Researcher: The target is the bacterial UPF0145 protein AciPR4_3146. Its site is a largely hydrophobic helical surface, bordered by charged residues and strands.

Target sequence: METGMVTTGLELPGFRIVRSLGIVRGIVVRSRSVFGTLGASLQTMIGGDITLYTDLCEKTREDAFRRMAQHGVEHGANAIIGMRYDANELMQGVTEVLAYGTAVYVEKI

Starting minibinder: SPYAVFERLARVPREYIEAGSSAAIEAESVATQVEIGEKKVREGKVSLRNVLLGFRPGFRGLIEQVEAAPPPNQDTLELYRRLLKIVEDELAN

Modelled complex:
């Protein structure tokens, strides 16, 4: 599924929704100790730039997005609307990153 | 290839993820960090040696944290020890 077919909006300009295929989601679970301990050690050798942690957050969300898109394809979707990210601490030291939305089948108008 | 070490570092956590190990969350987290380290080396933002010098005390610290837990998770210890050995062997060359 192309990233242009995933939107935070409820519609895709130039397309009409033919079917709603339910909620889809991608979930990535992370260890805080790995991110903290290994990340701090890498940060020391790369330099004091905070971009390492930004890159980790971006990669984690990219992975969750990809899992959500795959879940949509498995249900016959060619688009996802109402897309959102969320993040929670599941338990001490363990974080969940979630991407979710409504899987739809769309046709060009 | 000067980047071959990253393939070895990526293969180890994949084994634990695919096996459904009790260390799978840690393995996925390590895989993400290995990927970011490799990207920075390929982009010329940091040398391979400096990334390995960051990984080495990082994996040592993770091993110490697991060893302090009563009881230590053995799969997690094995994961970190295998990764540390790859890093140490590469730095010795």
């Amino acid at each position: 599924m192309e990233t242009g077919m995933v939107t935070t909006g409820l519609e895709l300009p130039g397309f009409r929704i033919v079917r709603s295929l339910g909620i889809v989601r991608g979930i990535v679970v992370r260890s805080r100790s790995v991110f903290g301990t290994l990340g701090a050690s890498l940060q020391t050798m790369i330099g004091g730039d905070i971009t390492l942690y930004t890159d980790l957050c971006e990669k984690t969300r990219e992975d969750a997005f990809r899992r959500m898109a795959q879940h949509g394809v498995e249900h016959g979707a060619n688009a996802i609307i109402g897309m959102r990210y969320d993040a929670n601490e599941l338990m001490q030291g363990v974080t969940e990153v979630l991407a979710y939305g409504t899987a739809v089948y769309v046709e060009k108008i | 290839s000067p980047y071959a070490v990253f393939e070895r570092l990526a293969r180890v956590p994949r084994e634990y993820i695919e096996a459904g190990s009790s260390a799978a969350i840690e393995a996925e987290s390590v895989a993400t960090q290995v990927e970011i380290g490799e990207k920075k080396v390929r982009e010329g933002k940091v040398s391979l040696r400096n990334v390995l010098l960051g990984f080495r005390p990082g994996f040592r610290g993770l091993i110490e944290q697991v060893e302090a837990a009563p009881p230590p998770n053995q799969d997690t210890l094995e994961l970190y020890r295998r990764l540390l050995k790859i890093v140490e062997d590469e730095l010795a060359n």

Modeller: Every structure and binding effect here is computed rather than measured. Each mutant is compared with the parent sequence, the best binder so far, and replaces it only if better.

Researcher: Binder Gly37 makes no steady target contact. Does methionine in its place disrupt association?

Modeller: No, predicted association is promoted, and the mutation is kept. Met37 reaches target Leu42, probably filling hydrophobic space that glycine leaves empty.

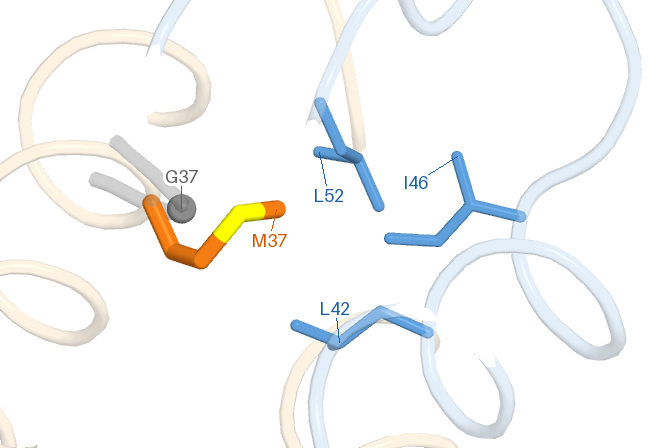
Methionine (orange) in place of Gly37 (gray), with target Leu42, Ile46 and Leu52 (blue). Each close-up shows one of several predicted models, with close polar atoms joined by dashes; the text counts only contacts that most of the models share.

Researcher: Binder Thr32 touches target Phe35, and binder Phe55 touches target Leu42. Does tryptophan in place of Thr32, with glutamate in place of Phe55, raise, lower or preserve binding?

Modeller: It lowers predicted binding sharply, leaving no reliable bound structure. Tryptophan may crowd the interface, or glutamate may bury a charge against leucine; neither is isolated.

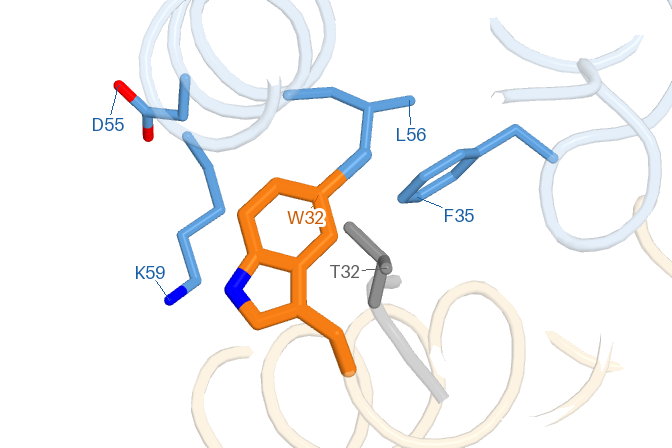
Tryptophan in place of Thr32, with target Phe35, Leu56 and Lys59.

Researcher: Binder Glu28 grazes target Val29, and the binder's Gly54 backbone hydrogen-bonds to target Ser41. Does valine in place of Glu28, with isoleucine in place of Gly54, help or hurt?

Modeller: It hurts badly in the prediction, and the binder cannot be placed with confidence. Isoleucine may be too bulky where the backbone approaches the target, though either mutation could be responsible.

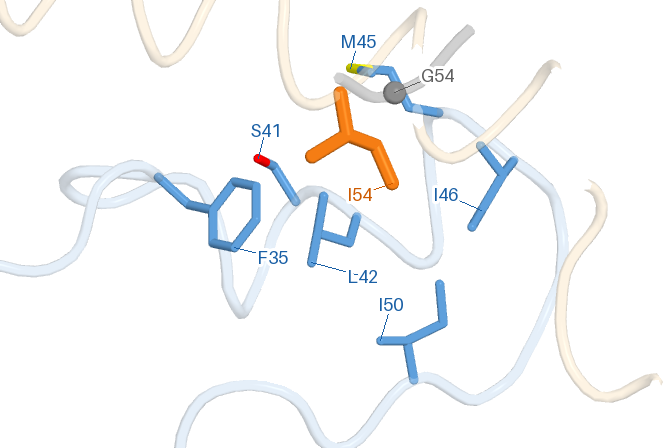
Isoleucine in place of Gly54, with target Ser41, Leu42 and Met45.

Researcher: Binder Glu35 forms a salt bridge with target Lys59, while binder Ile36 touches target Asp55, Leu56 and Lys59. If I introduce tyrosine in place of Glu35 and valine in place of Ile36, does binding go down?

Modeller: No, predicted binding goes up, and both carry forward. Tyr35 lies against target Lys59 without the salt bridge, and Val36 keeps isoleucine's partners. The smaller valine may let the helix settle better, but this mutant cannot assign credit.

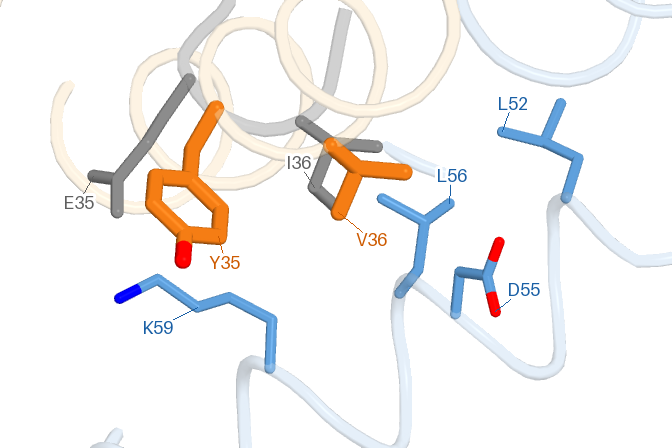
Tyrosine in place of Glu35 and valine in place of Ile36, with target Asp55, Leu56 and Lys59.

Researcher: Binder Gln33 hydrogen-bonds to the target's Val34 backbone and touches its Leu38 and Leu56; binder Phe59 also meets Leu38. How would valine in place of Gln33 and leucine in place of Phe59 change engagement?

Modeller: They strengthen modelled engagement and join the parent sequence. Val33 loses the hydrogen bond but nestles among target Phe35, Leu38 and Leu56, while Leu59 retains Leu38. Binder Thr32 gains a hydrogen bond to target Arg30. Valine plausibly suits this oily patch better than glutamine, although leucine may contribute.

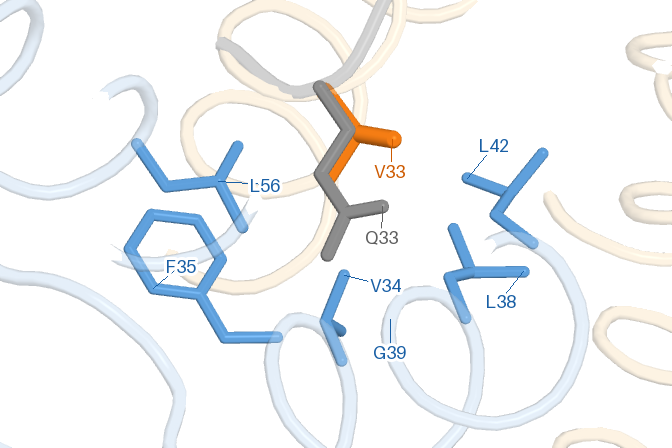
Valine in place of Gln33, with target Val34, Phe35, Leu38 and Leu56.

Researcher: Binder Val33 occupies that patch, and binder Glu28 now pairs with target Arg67. Is it true that isoleucine in place of Val33 and alanine in place of Glu28 leave binding unaffected?

Modeller: Yes, predicted binding is essentially unaffected. Ile33 adds target Val34, while Ala28 loses the salt bridge. Both effects may be small, or they may cancel.

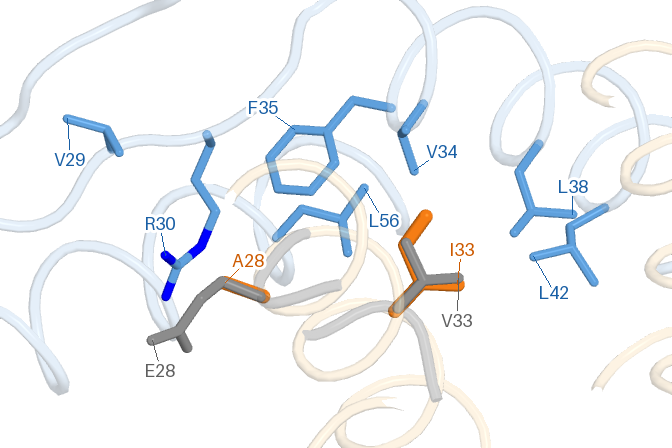
Isoleucine in place of Val33 and alanine in place of Glu28, with target Arg30, Val34 and Leu38.

Researcher: Binder Asn50 hydrogen-bonds to the target's Met45 backbone, and binder Val51 grazes target Leu42. Does methionine in place of each disrupt association?

Modeller: No, computed association is unaffected. Met50 rests against target Met45 and Ile46, perhaps offsetting the lost hydrogen bond, while Met51 still hardly reaches Leu42.

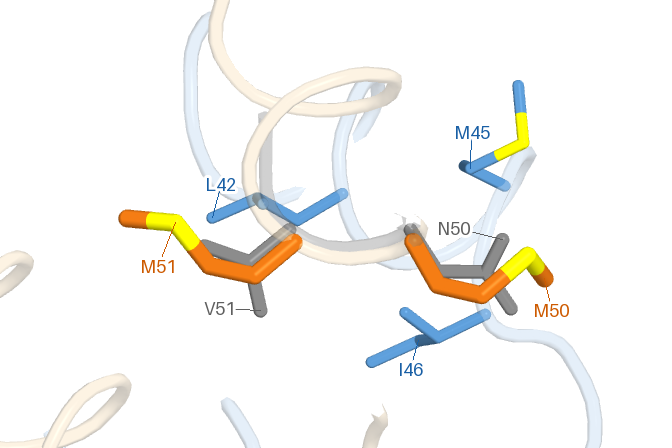
Methionines in place of Asn50 and Val51, with target Leu42, Met45 and Ile46.

Researcher: Binder Tyr35 leans on target Lys59, and Pro70, in a binder loop, has no steady partner. Does glutamate in place of each raise, lower or preserve binding?

Modeller: It preserves predicted binding. Glu35 restores the salt bridge, and Glu70 finds no partner. This suggests that binder Val36 mattered more than Tyr35 in their earlier gain.

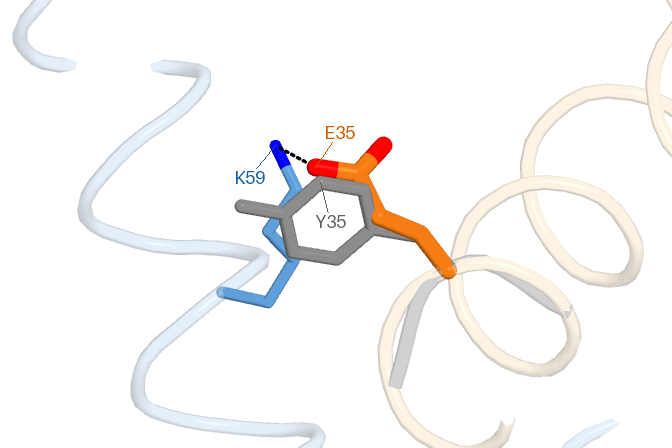
Glutamate in place of Tyr35, with target Lys59.

Researcher: Binder Val30 only brushes target Val34 and Leu38. Does leucine in its place help or hurt?

Modeller: Neither, by the prediction. Leu30 meets Val34, but binder Leu59 and Leu62 lose target Leu38 as other contacts form, so packing seems merely redistributed.

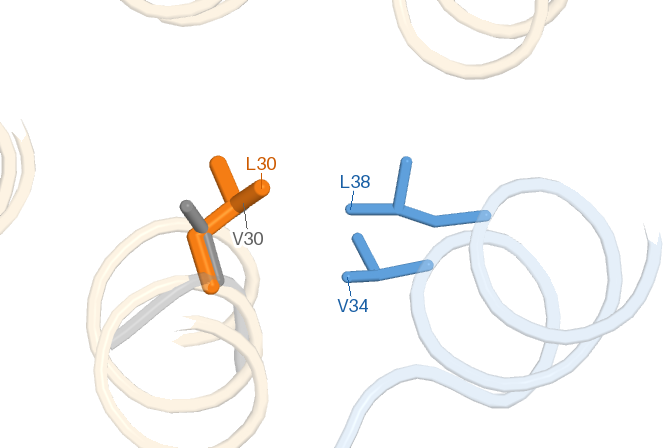
Leucine in place of Val30, with target Val34 and Leu38.

Researcher: Binder Pro71 also lacks a steady partner. If I put glutamate in place of both Pro71 and Tyr35, which touches target Lys59, does binding go down?

Modeller: No, predicted binding holds steady. Glu35 again pairs with Lys59, apparently matching tyrosine's packing, and Glu71 makes no lasting contact.

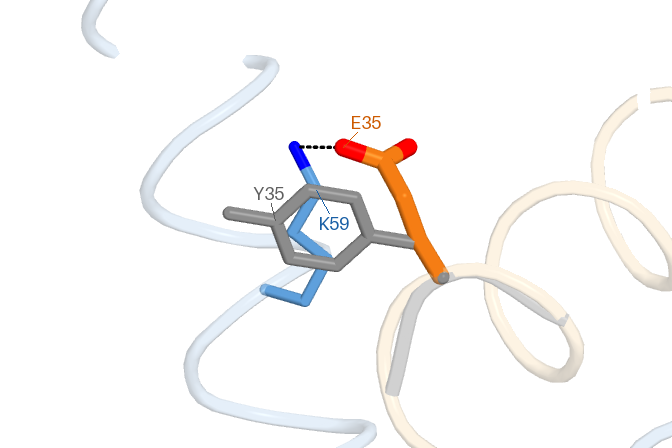
Glutamate in place of Tyr35, with target Lys59.

Researcher: Binder Lys45 grazes target Asp49, and binder Gly54 hydrogen-bonds to target Ser41. How would histidine in place of Lys45 and valine in place of Gly54 change engagement?

Modeller: They greatly weaken modelled engagement. His45 has no steady contact. Val54 presses against target Ser41, Leu42 and Met45 without the backbone hydrogen bond, and binder Lys40 loses target Asp49 and Thr51. As with isoleucine, a branched side chain may wedge the helices apart, though valine is not isolated.

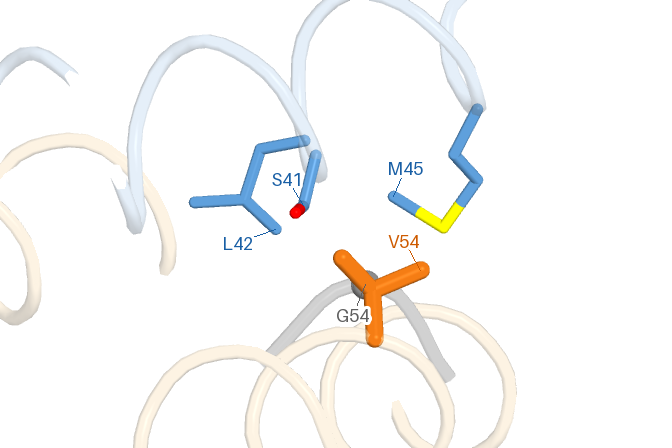
Valine in place of Gly54, with target Ser41, Leu42 and Met45.

Researcher: Binder Lys40 forms salt bridges with the target's Asp49 and Asp55, hydrogen-bonds to its Thr51 and touches its Leu52. Is it true that arginine in place of Lys40 leaves binding unaffected?

Modeller: Yes, essentially no change is predicted. Arg40 loses Leu52 but keeps the polar partners, suggesting that positive charge is what counts.

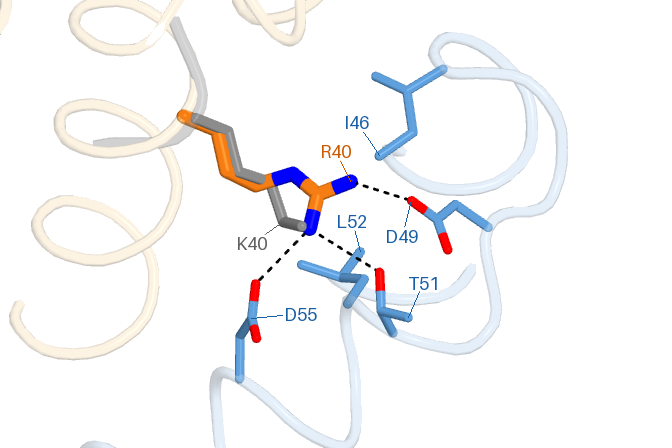
Arginine in place of Lys40, with target Asp49, Thr51 and Asp55.

Researcher: Binder Tyr35 and Met37 touch target Lys59 and Leu42, respectively. Does glutamate in place of Tyr35, with glycine in place of Met37, disrupt association?

Modeller: Yes, predicted association is weakened. Glu35 regains its salt bridge, but Gly37 cannot reach Leu42. Since that glutamate is tolerated in other mutants, losing methionine is the likely cause.

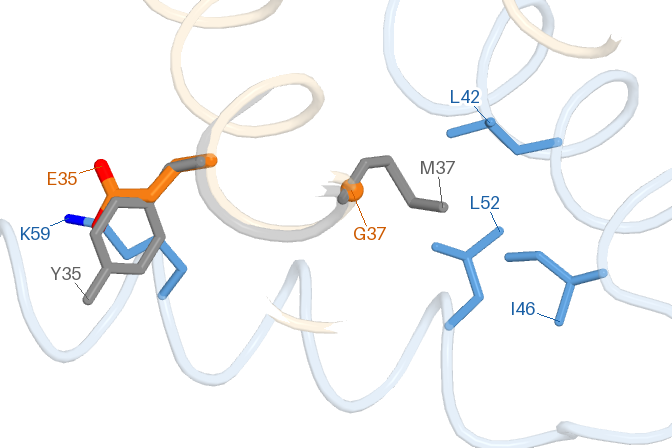
Glutamate in place of Tyr35 and glycine in place of Met37, with target Leu42 and Lys59.

Researcher: Binder Ile25 covers target Val29, Arg30 and Ser31, while binder Phe55 spans target Leu38 and Leu42. Does lysine in place of Ile25, with threonine in place of Phe55, raise, lower or preserve binding?

Modeller: It lowers predicted binding. Lys25 touches target Val29 and Val94, Thr55 keeps only Leu38, and hydrogen bonds to target Arg30 and Met45 disappear. Reduced hydrophobic packing at either position could explain the drop.

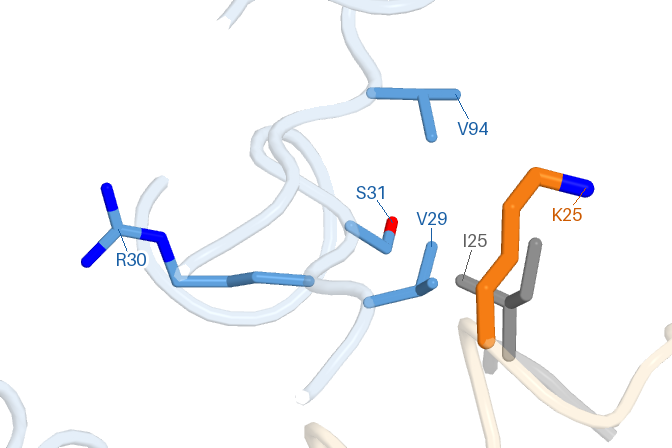
Lysine in place of Ile25, with target Val29, Arg30, Ser31 and Val94.

Researcher: Does alanine in place of Gly54, the binder's backbone link to target Ser41, help or hurt?

Modeller: Neither, as modelled. Ala54 keeps that bond and touches target Leu42 and Met45, although binder Gly58 loses its own bond to Ser41. A methyl group apparently fits.

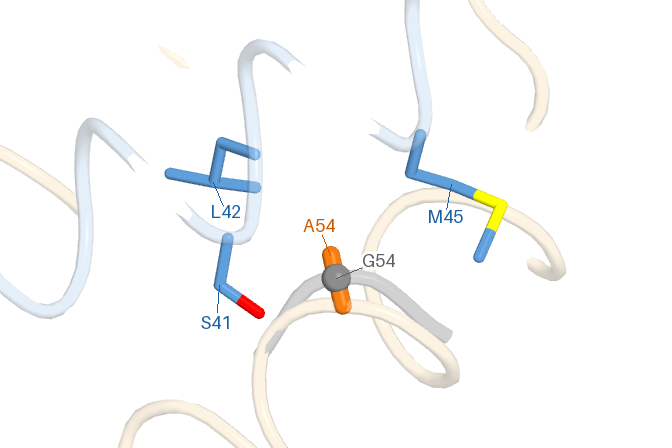
Alanine in place of Gly54, with target Ser41, Leu42 and Met45.

Researcher: Binder Glu28 forms a salt bridge with target Arg67. If I introduce tryptophan in its place, does binding go down?

Modeller: No, predicted binding holds steady. Trp28 lies against target Arg30 instead, so the bridge seems replaceable.

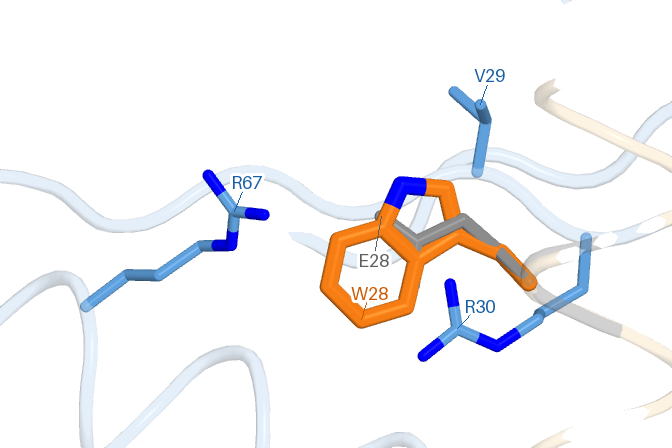
Tryptophan in place of Glu28, with target Val29, Arg30 and Arg67.

Researcher: Which design is best overall?

Modeller: The parent sequence carrying Val33, Tyr35, Val36, Met37 and Leu59. Its predicted binding is far better than at the start, and its interface is modelled with confidence.

Final sequence: SPYAVFERLARVPREYIEAGSSAAIEAESVATVVYVMEKKVREGKVSLRNVLLGFRPGLRGLIEQVEAAPPPNQDTLELYRRLLKIVEDELAN

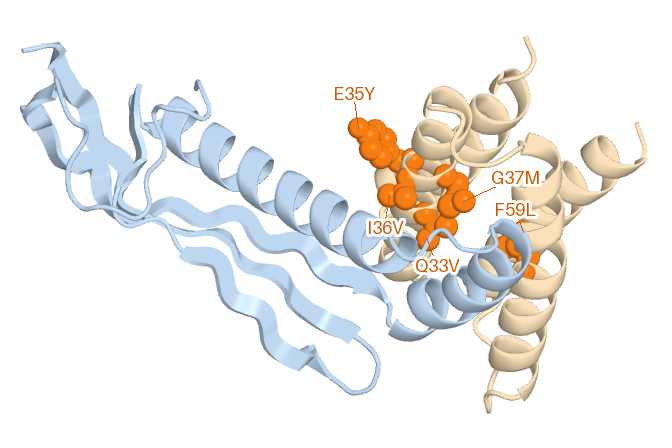
The final complex, with the target pale blue, the binder pale orange and side chains that differ from the start as orange spheres.

Researcher: What does this target want from a binder?

Modeller: The predictions favor hydrophobic side chains from the binder's second and third helices against target Phe35, Leu38, Leu42 and Leu56. On the binder, Met37 has the clearest support. Val33, Val36 and Leu59, and keeping Ile25 and Phe55, are supported only through paired mutations.

They also favor keeping lysine or arginine at binder position 40, facing the target's aspartates, and glycine or alanine at 54, beside target Ser41. Binder positions 28 and 35 appear more permissive. The changes to avoid are removing the side chain at 37 and, with less certain blame, branched residues at 54, polar residues at 25 or 55, and tryptophan at 32.